The target is subunit B of a class III extradiol ring-cleavage dioxygenase from Mucorales, possibly just one domain of it.

Target sequence: MTTTRAPVFFVSHGGPNLLEDKEKPGDFYSWFGKYLKNKVKPKAIVIISAHWQGSGKNGVFVDTSETPKLIYDFYNFPQRYYEETWDHQGEPVLAEKVIGLLKKAGINATGQEYGNDHGVWVPLKRAMKSNKDIPIVEVSTFSHEDMPMHTKMGEALAPLR

Our starting minibinder: GSFIEVMRRGYGFIILVNDDGDDDDDDDDEAIIVNYNDDGAPSLSPEELADVREFIRAVRKRN

Computed backbone of the complex, before any changes:
Amino acid sequence: MTTTRAPVFFVSHGGPNLLEDKEKPGDFYSWFGKYLKNKVKPKAIVIISAHWQGSGKNGVFVDTSETPKLIYDFYNFPQRYYEETWDHQGEPVLAEKVIGLLKKAGINATGQEYGNDHGVWVPLKRAMKSNKDIPIVEVSTFSHEDMPMHTKMGEALAPLR
Amino acid sequence: GSFIEVMRRGYGFIILVNDDGDDDDDDDDEAIIVNYNDDGAPSLSPEELADVREFIRAVRKRN
């Protein structure tokens, strides 16, 4: 069995209109969905969204929802985007492991049943559409822009790969 | 740095969880940066890319 790690992805997601995009961003997510389901088949996805931020100088949140709700954190879009649904799953056991890794690095990580903001559910729904196999755990950023602290967060999460 | 400002502009960071965990084979893993705007041109400045690459390096770190 290979020991090669899958790549990490830093991806633009845009707004909820990505759900219907048939151009370059849409083409990537069409490929990405096939890549996830057919090639990598990861145990889960951990995704960091800046639309969710920890509290204090050292705080990070991790979503512990078993069935994360969709958060419609956008405005001035057609009503149909606010009516989107997506059957997918979180993974509370993985969420606790993520919290543990962050705490081991000295980060004040806490769990809560938050859900998924559009930066998480829009691109992943576009890529995978139906998703019963790959759970998704959302992680916040810190509430500030200190790069050394975010680097520490990144290092803490590296064992997940 | 502007790492958070970049992410808030509509970017996310995705880690694919592996059963084997971190390992010593780093010559085949990659970071994939997908940087599109409406006209398909890159929207990140060199300084913004440097911050993104610093975070990527941290997540790819070997023990």

Every structure and binding outcome we discuss is a computational prediction, not a measurement.

## Variant 1

We begin with three binder mutations: p.Phe13Tyr, p.Ala31Val and p.Tyr36His. Strand residue Phe13 rests against the target's Val8, Phe10 and Ile48. In the loops, Ala31 grazes target Pro7 and Val8, while Tyr36 meets target Lys24 and Pro25.

We classify this mutant as predicted to reduce affinity, and keep the starting design. The mutant cannot be placed reliably on the target, so contacts offer no explanation.

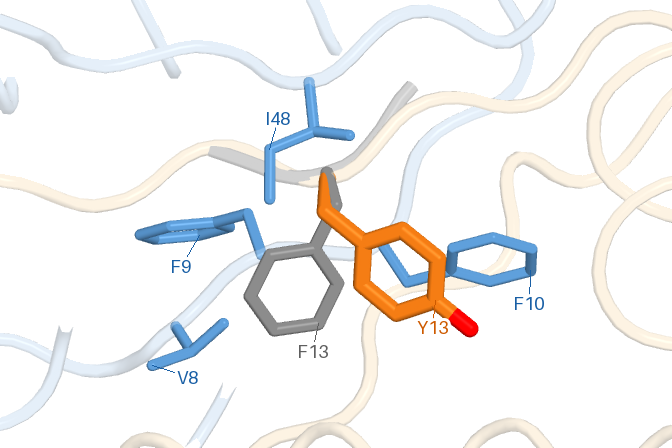
Here is p.Phe13Tyr, old side chain gray and new orange, with target Val8, Phe10 and Ile48 in blue. Dashes in these pictures mark polar contacts in a single prediction; the text follows the consensus of the predictions, so the two can differ.

## Variant 2

Next come p.Ile4Leu and p.Ile32Lys. In the first helix, Ile4 touches target Thr141, His144, Glu145 and His150; in the second strand, Ile32 touches target Pro7 and Phe9.

As for this pair, tighter binding is predicted, making it our working design. Leu4 trades target His150 for Ala50 and Ser143 and adds a backbone hydrogen bond to Glu145, while Lys32 preserves the old contacts. The helix may sit better, though neither mutation is tested alone.

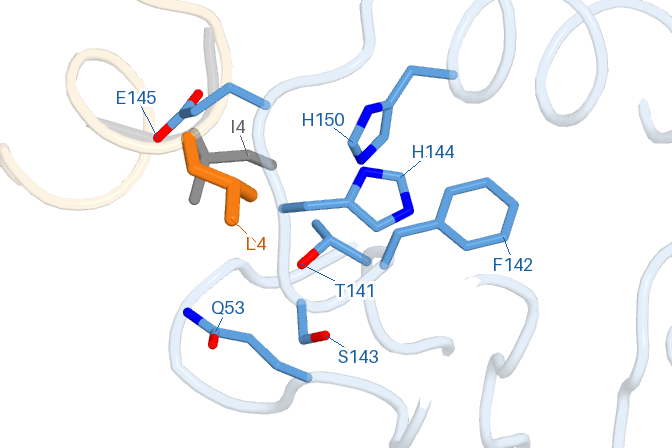
We see p.Ile4Leu beside target Ser143, His144 and Glu145.

## Variant 3

Now take p.Phe13Val and p.Arg60Leu. Phe13 contacts target Phe10 and Ile48, and Arg60, in the second helix, lies near the target's similarly charged Arg161.

After these mutations, the binder is expected to bind about as before, so neither stays. Val13 keeps both partners, and Leu60 reaches target Val8. Contacts lost elsewhere may offset any relief from repulsion.

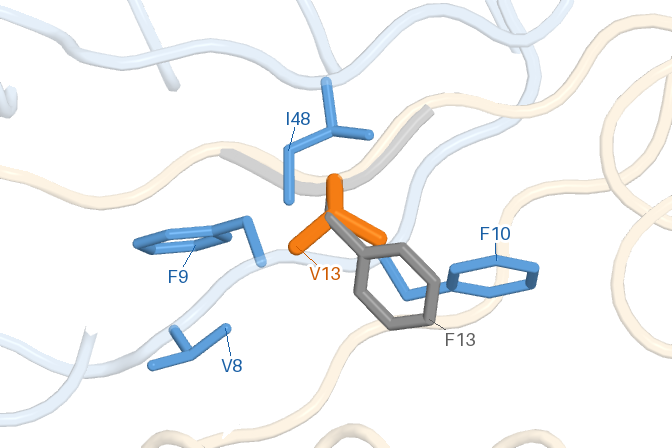
This is p.Phe13Val with target Phe10 and Ile48.

## Variant 4

Consider p.Ser2Ala with p.Val17Asn. Near the binder's amino terminus, Ser2 brushes target Glu145; strand residue Val17 nestles against target Ala44 and Val46.

The predicted classification is affinity-reducing, and we drop both. Ala2 remains peripheral. Asn17 keeps the backbone pairing, reaches target Leu94 and hydrogen-bonds to Leu160, but loses Val46. A polar amide may suit these greasy surroundings poorly.

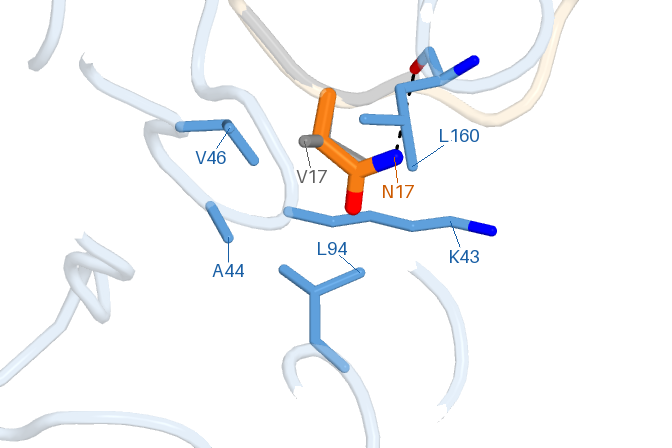
Target Ala44, Val46, Leu94 and Leu160 surround p.Val17Asn.

## Variant 5

The mutation p.Asn18Leu changes a loop residue that touches target Arg161 and shares a backbone hydrogen bond with Leu160.

For this mutation, we expect looser binding, so asparagine stays. Leu18 gives up both interactions for target Arg5 and Pro42, suggesting that the loop loses a useful anchor.

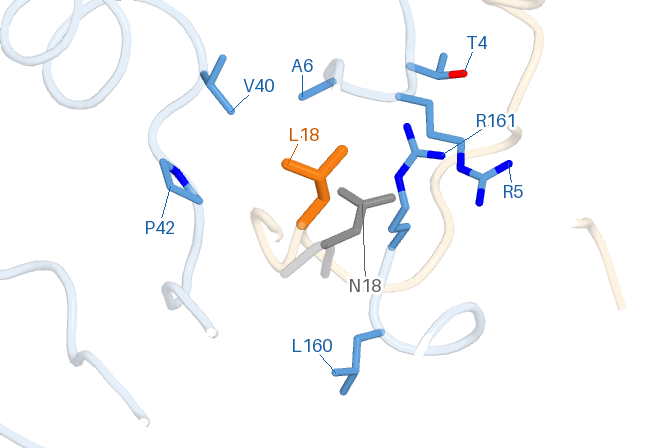
Here p.Asn18Leu appears among target Arg5, Pro42, Leu160 and Arg161.

## Variant 6

With p.Gly12Val, we alter a first-strand glycine whose backbone pairs with target Val11.

After this mutation, the binder is predicted to bind tighter, and we carry it forward. Val12 keeps the pairing and adds packing against target His13, Ile47, Ser49 and Gly119. Valine favors strands, and here it probably also fills space that glycine leaves empty.

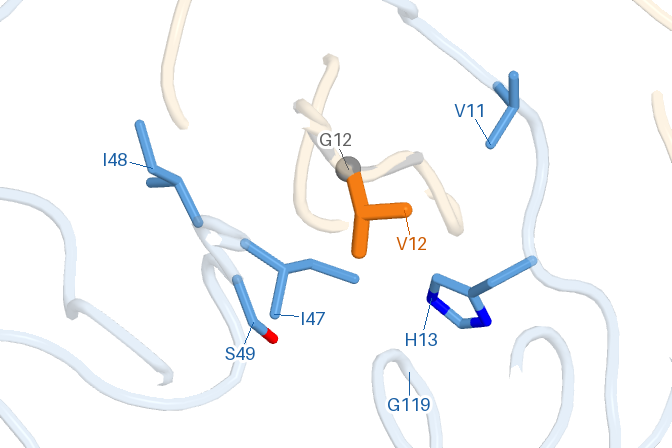
We see p.Gly12Val with target His13, Ile47, Ser49 and Gly119.

## Variant 7

In the second helix, p.Ala58Lys replaces a methyl group lying against target Thr151, Gly154 and Glu155.

This mutant is classed as strongly affinity-reducing in the prediction, and we discard it. Lys58 retains only the Glu155 contact. Despite that opposite charge on the target, lysine is probably too large for such a close approach.

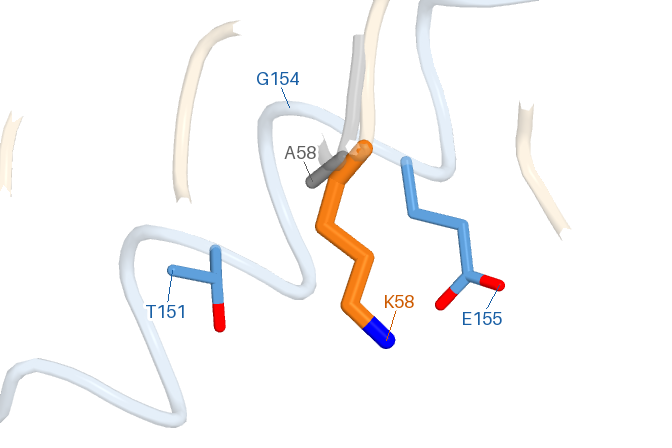
This is p.Ala58Lys beside target Thr151, Gly154 and Glu155.

## Variant 8

Now two loop neighbors change, through p.Asn35Asp and p.Tyr36Phe. Asn35 has no consistent partner, and Tyr36 currently touches target Pro25 and Phe28.

Regarding this pair, modelled binding is tighter, and both join the working design. Asp35 hydrogen-bonds to target Ser12. So does the backbone of Phe36, a residue whose packing now extends to target Ser12, Lys24 and Tyr29. Shedding the hydroxyl may let the ring settle better, but either mutation could contribute.

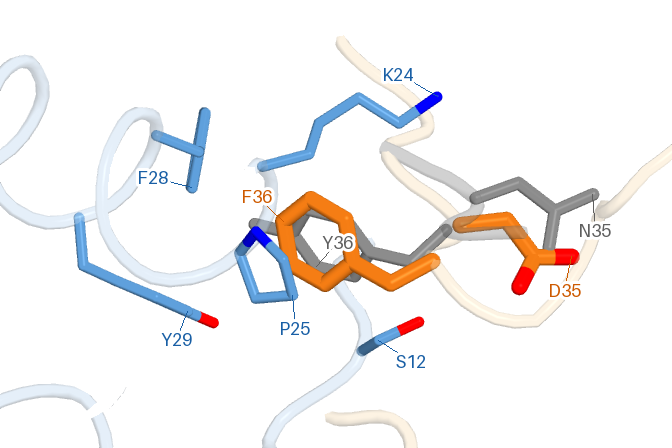
Here are p.Asn35Asp and p.Tyr36Phe with target Ser12, Pro25, Phe28 and Tyr29.

## Variant 9

We combine p.Glu5Gln, p.Phe13Val and p.Val34Ile. Helical Glu5 makes a backbone hydrogen bond to target Glu145. On the strands, Phe13 meets target Phe10 and Ile48, and Val34 meets target Val11 and Phe28.

After all three, predicted binding is about the same, and none is retained. Each replacement keeps those partners, which may explain the tolerance.

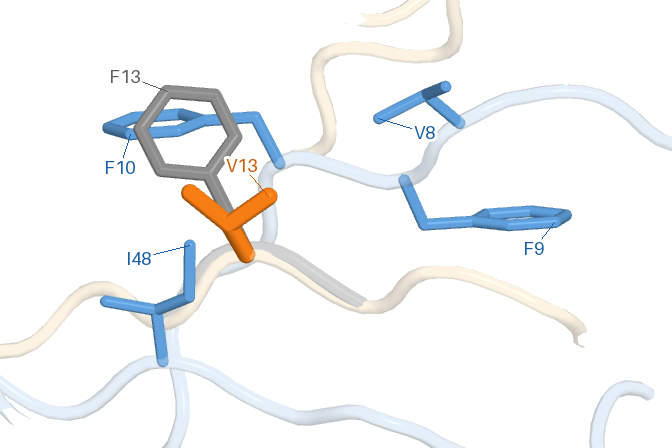
Target Val8, Phe9, Phe10 and Ile48 frame p.Phe13Val.

## Variant 10

Next are p.Gly10Arg, p.Val17Ile and p.Val34Ile. Loop residue Gly10 pairs with the backbone of target His13. Val17 touches target Ala44 and Val46, and Val34 touches target Val11 and Phe28.

The computed classification is affinity-reducing, so we move on without them. Arg10 adds packing on target His13, Ile17 adds target Leu160, and Ile34 keeps its partners. However, binder Asn18 loses its backbone bond to Leu160, a possible cause shared with variant 5.

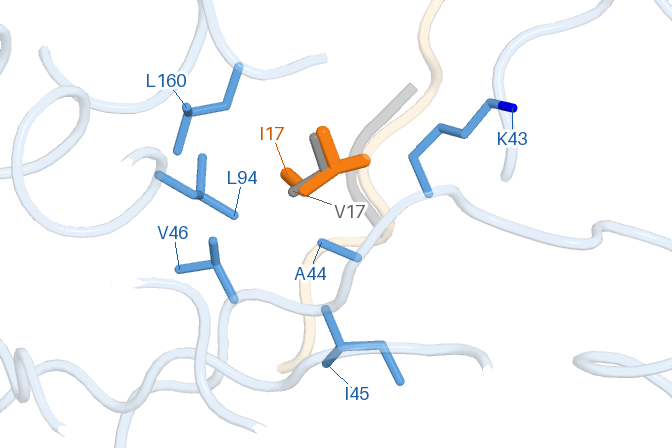
We see p.Val17Ile near target Ala44, Val46 and Leu160.

## Variant 11

Take three loop mutations: p.Phe36Val, p.Asn37Gln and p.Arg62Ser. Phe36 spans target Ser12, Lys24, Pro25, Phe28 and Tyr29; Asn37 skims target Ser12; Arg62 leans on target Arg5.

As for this combination, looser binding is predicted, and the working design stands. Gln37 packs against Ser12 and Ser62 nearly releases Arg5, while Val36 packs only against Pro25 and Phe28. Losing the ring's reach is a plausible cause.

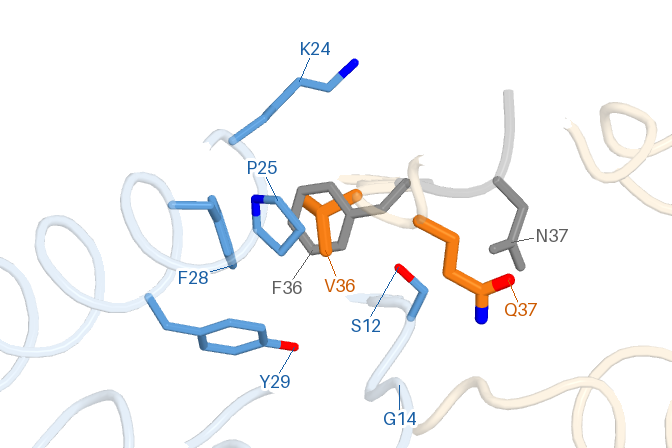
Here are p.Phe36Val and p.Asn37Gln with target Ser12, Pro25 and Phe28.

## Variant 12

With p.Phe36Trp and p.Arg62Gly, we revisit the ring on that same patch and the arginine beside target Arg5.

After these mutations, the binder is predicted to bind more loosely, so both go. Gly62 has no stable contact, and Trp36 loses target Tyr29 and the backbone bond to Ser12. Phenylalanine may be the best-fitting size, although this variant and the previous one also remove binder Arg62.

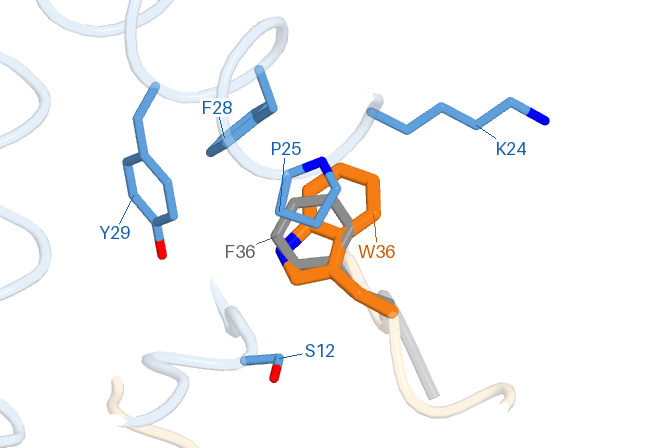
This is p.Phe36Trp beside target Ser12, Phe28 and Tyr29.

## Variant 13

Consider p.Asp19Glu and p.Glu54Arg. Loop residue Asp19 touches target Lys43, and helical Glu54 touches target Met147.

We classify this mutant as predicted affinity-neutral, and leave it behind. Glu19 only grazes Lys43, while Arg54 still meets Met147, suggesting that charge matters little at position 54.

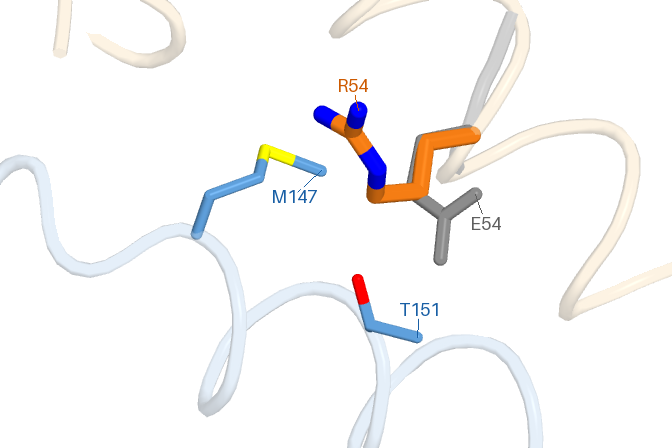
We see p.Glu54Arg with target Met147 and Thr151.

## Variant 14

We return to p.Glu5Gln and p.Phe13Val, where Glu5 bonds to target Glu145 and Phe13 rests on target Phe10 and Ile48.

For this pair, expected binding roughly matches the working design, which stays. Those interactions persist, and the binder's first helix gains contacts with target Phe10, perhaps compensating for the missing ring.

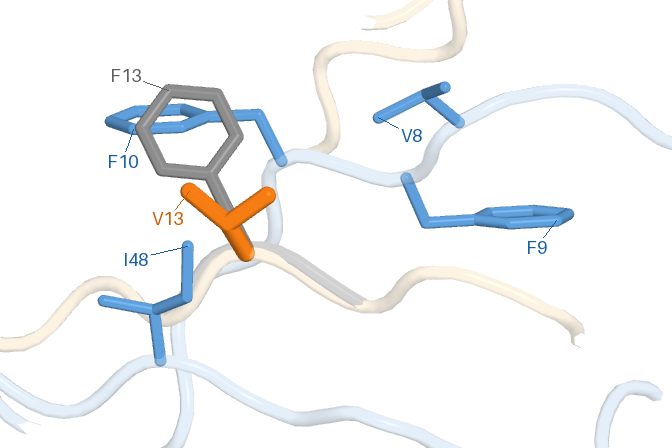
Here p.Phe13Val appears against target Phe10 and Ile48.

## Variant 15

Now p.Val34Ile comes alone, changing the strand residue beside target Val11 and Phe28.

After this mutation, the binder is expected to bind much as before, and we keep valine. Ile34 makes the same contacts, so its extra carbon apparently adds little.

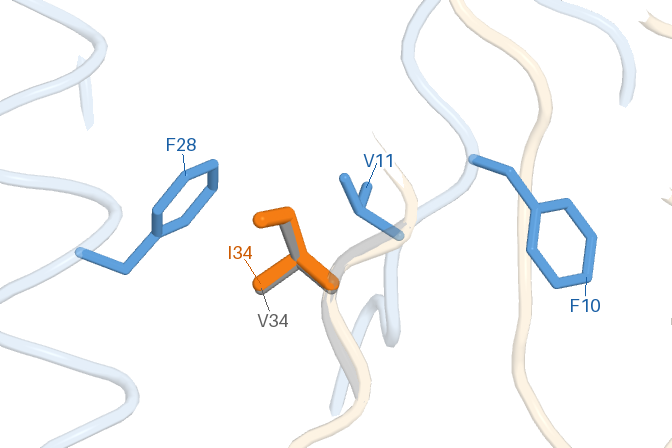
This is p.Val34Ile with target Phe10, Val11 and Phe28.

## Variant 16

We combine p.Arg8Lys, p.Asp29Glu and p.Val34Ile. Helical Arg8 brushes target Ala50 and Gln53. Loop residue Asp29 touches target Arg5 and forms a salt bridge with Arg161, while Val34 meets target Val11 and Phe28.

The predicted classification is affinity-enhancing, and all three are kept. Lys8 and Ile34 change little. Glu29 loses the salt bridge but lies along target Thr4 through Pro7, pairing with the backbone of Arg5, as binder Asp27 now does too. This repositioned loop may explain the gain, though p.Asp29Glu is never isolated.

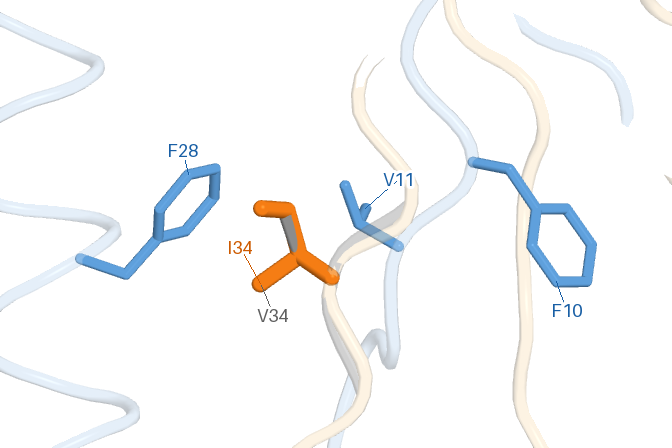
Target Phe10, Val11 and Phe28 flank p.Val34Ile.

## What the target wants

Variant 16 is our best design, with far better predicted binding than the start. It carries p.Ile4Leu, p.Arg8Lys, p.Gly12Val, p.Asp29Glu, p.Ile32Lys, p.Val34Ile, p.Asn35Asp and p.Tyr36Phe.

Its sequence: GSFLEVMKRGYVFIILVNDDGDDDDDDDEEAKIIDFNDDGAPSLSPEELADVREFIRAVRKRN

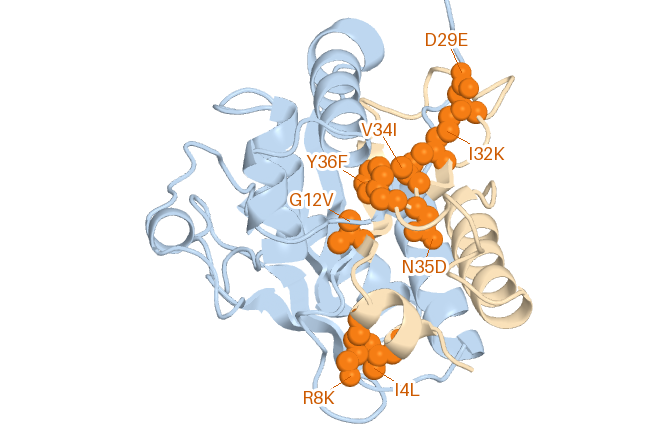
The whole complex shows the target in pale blue and the binder in pale orange, with mutated side chains as orange spheres.

The predictions favor two binder strands, positions 11–17 and 32–34, that pair with the target's backbone and present mostly hydrophobic side chains. Valine suits 12 and 17, while 13 accepts phenylalanine or valine, and 34 valine or isoleucine. The binder's helices add nonpolar packing through Phe3, Leu4, Met7 and Phe55.

In the binder's loops, the predictions favor Asn18 and, on evidence from combined mutations, Glu29 and Asp35 with Phe36. They argue against disturbing the backbone bond at 18, more tentatively against resizing the side chain at 36, and most strongly against replacing the small alanine at 58 with a long residue like lysine.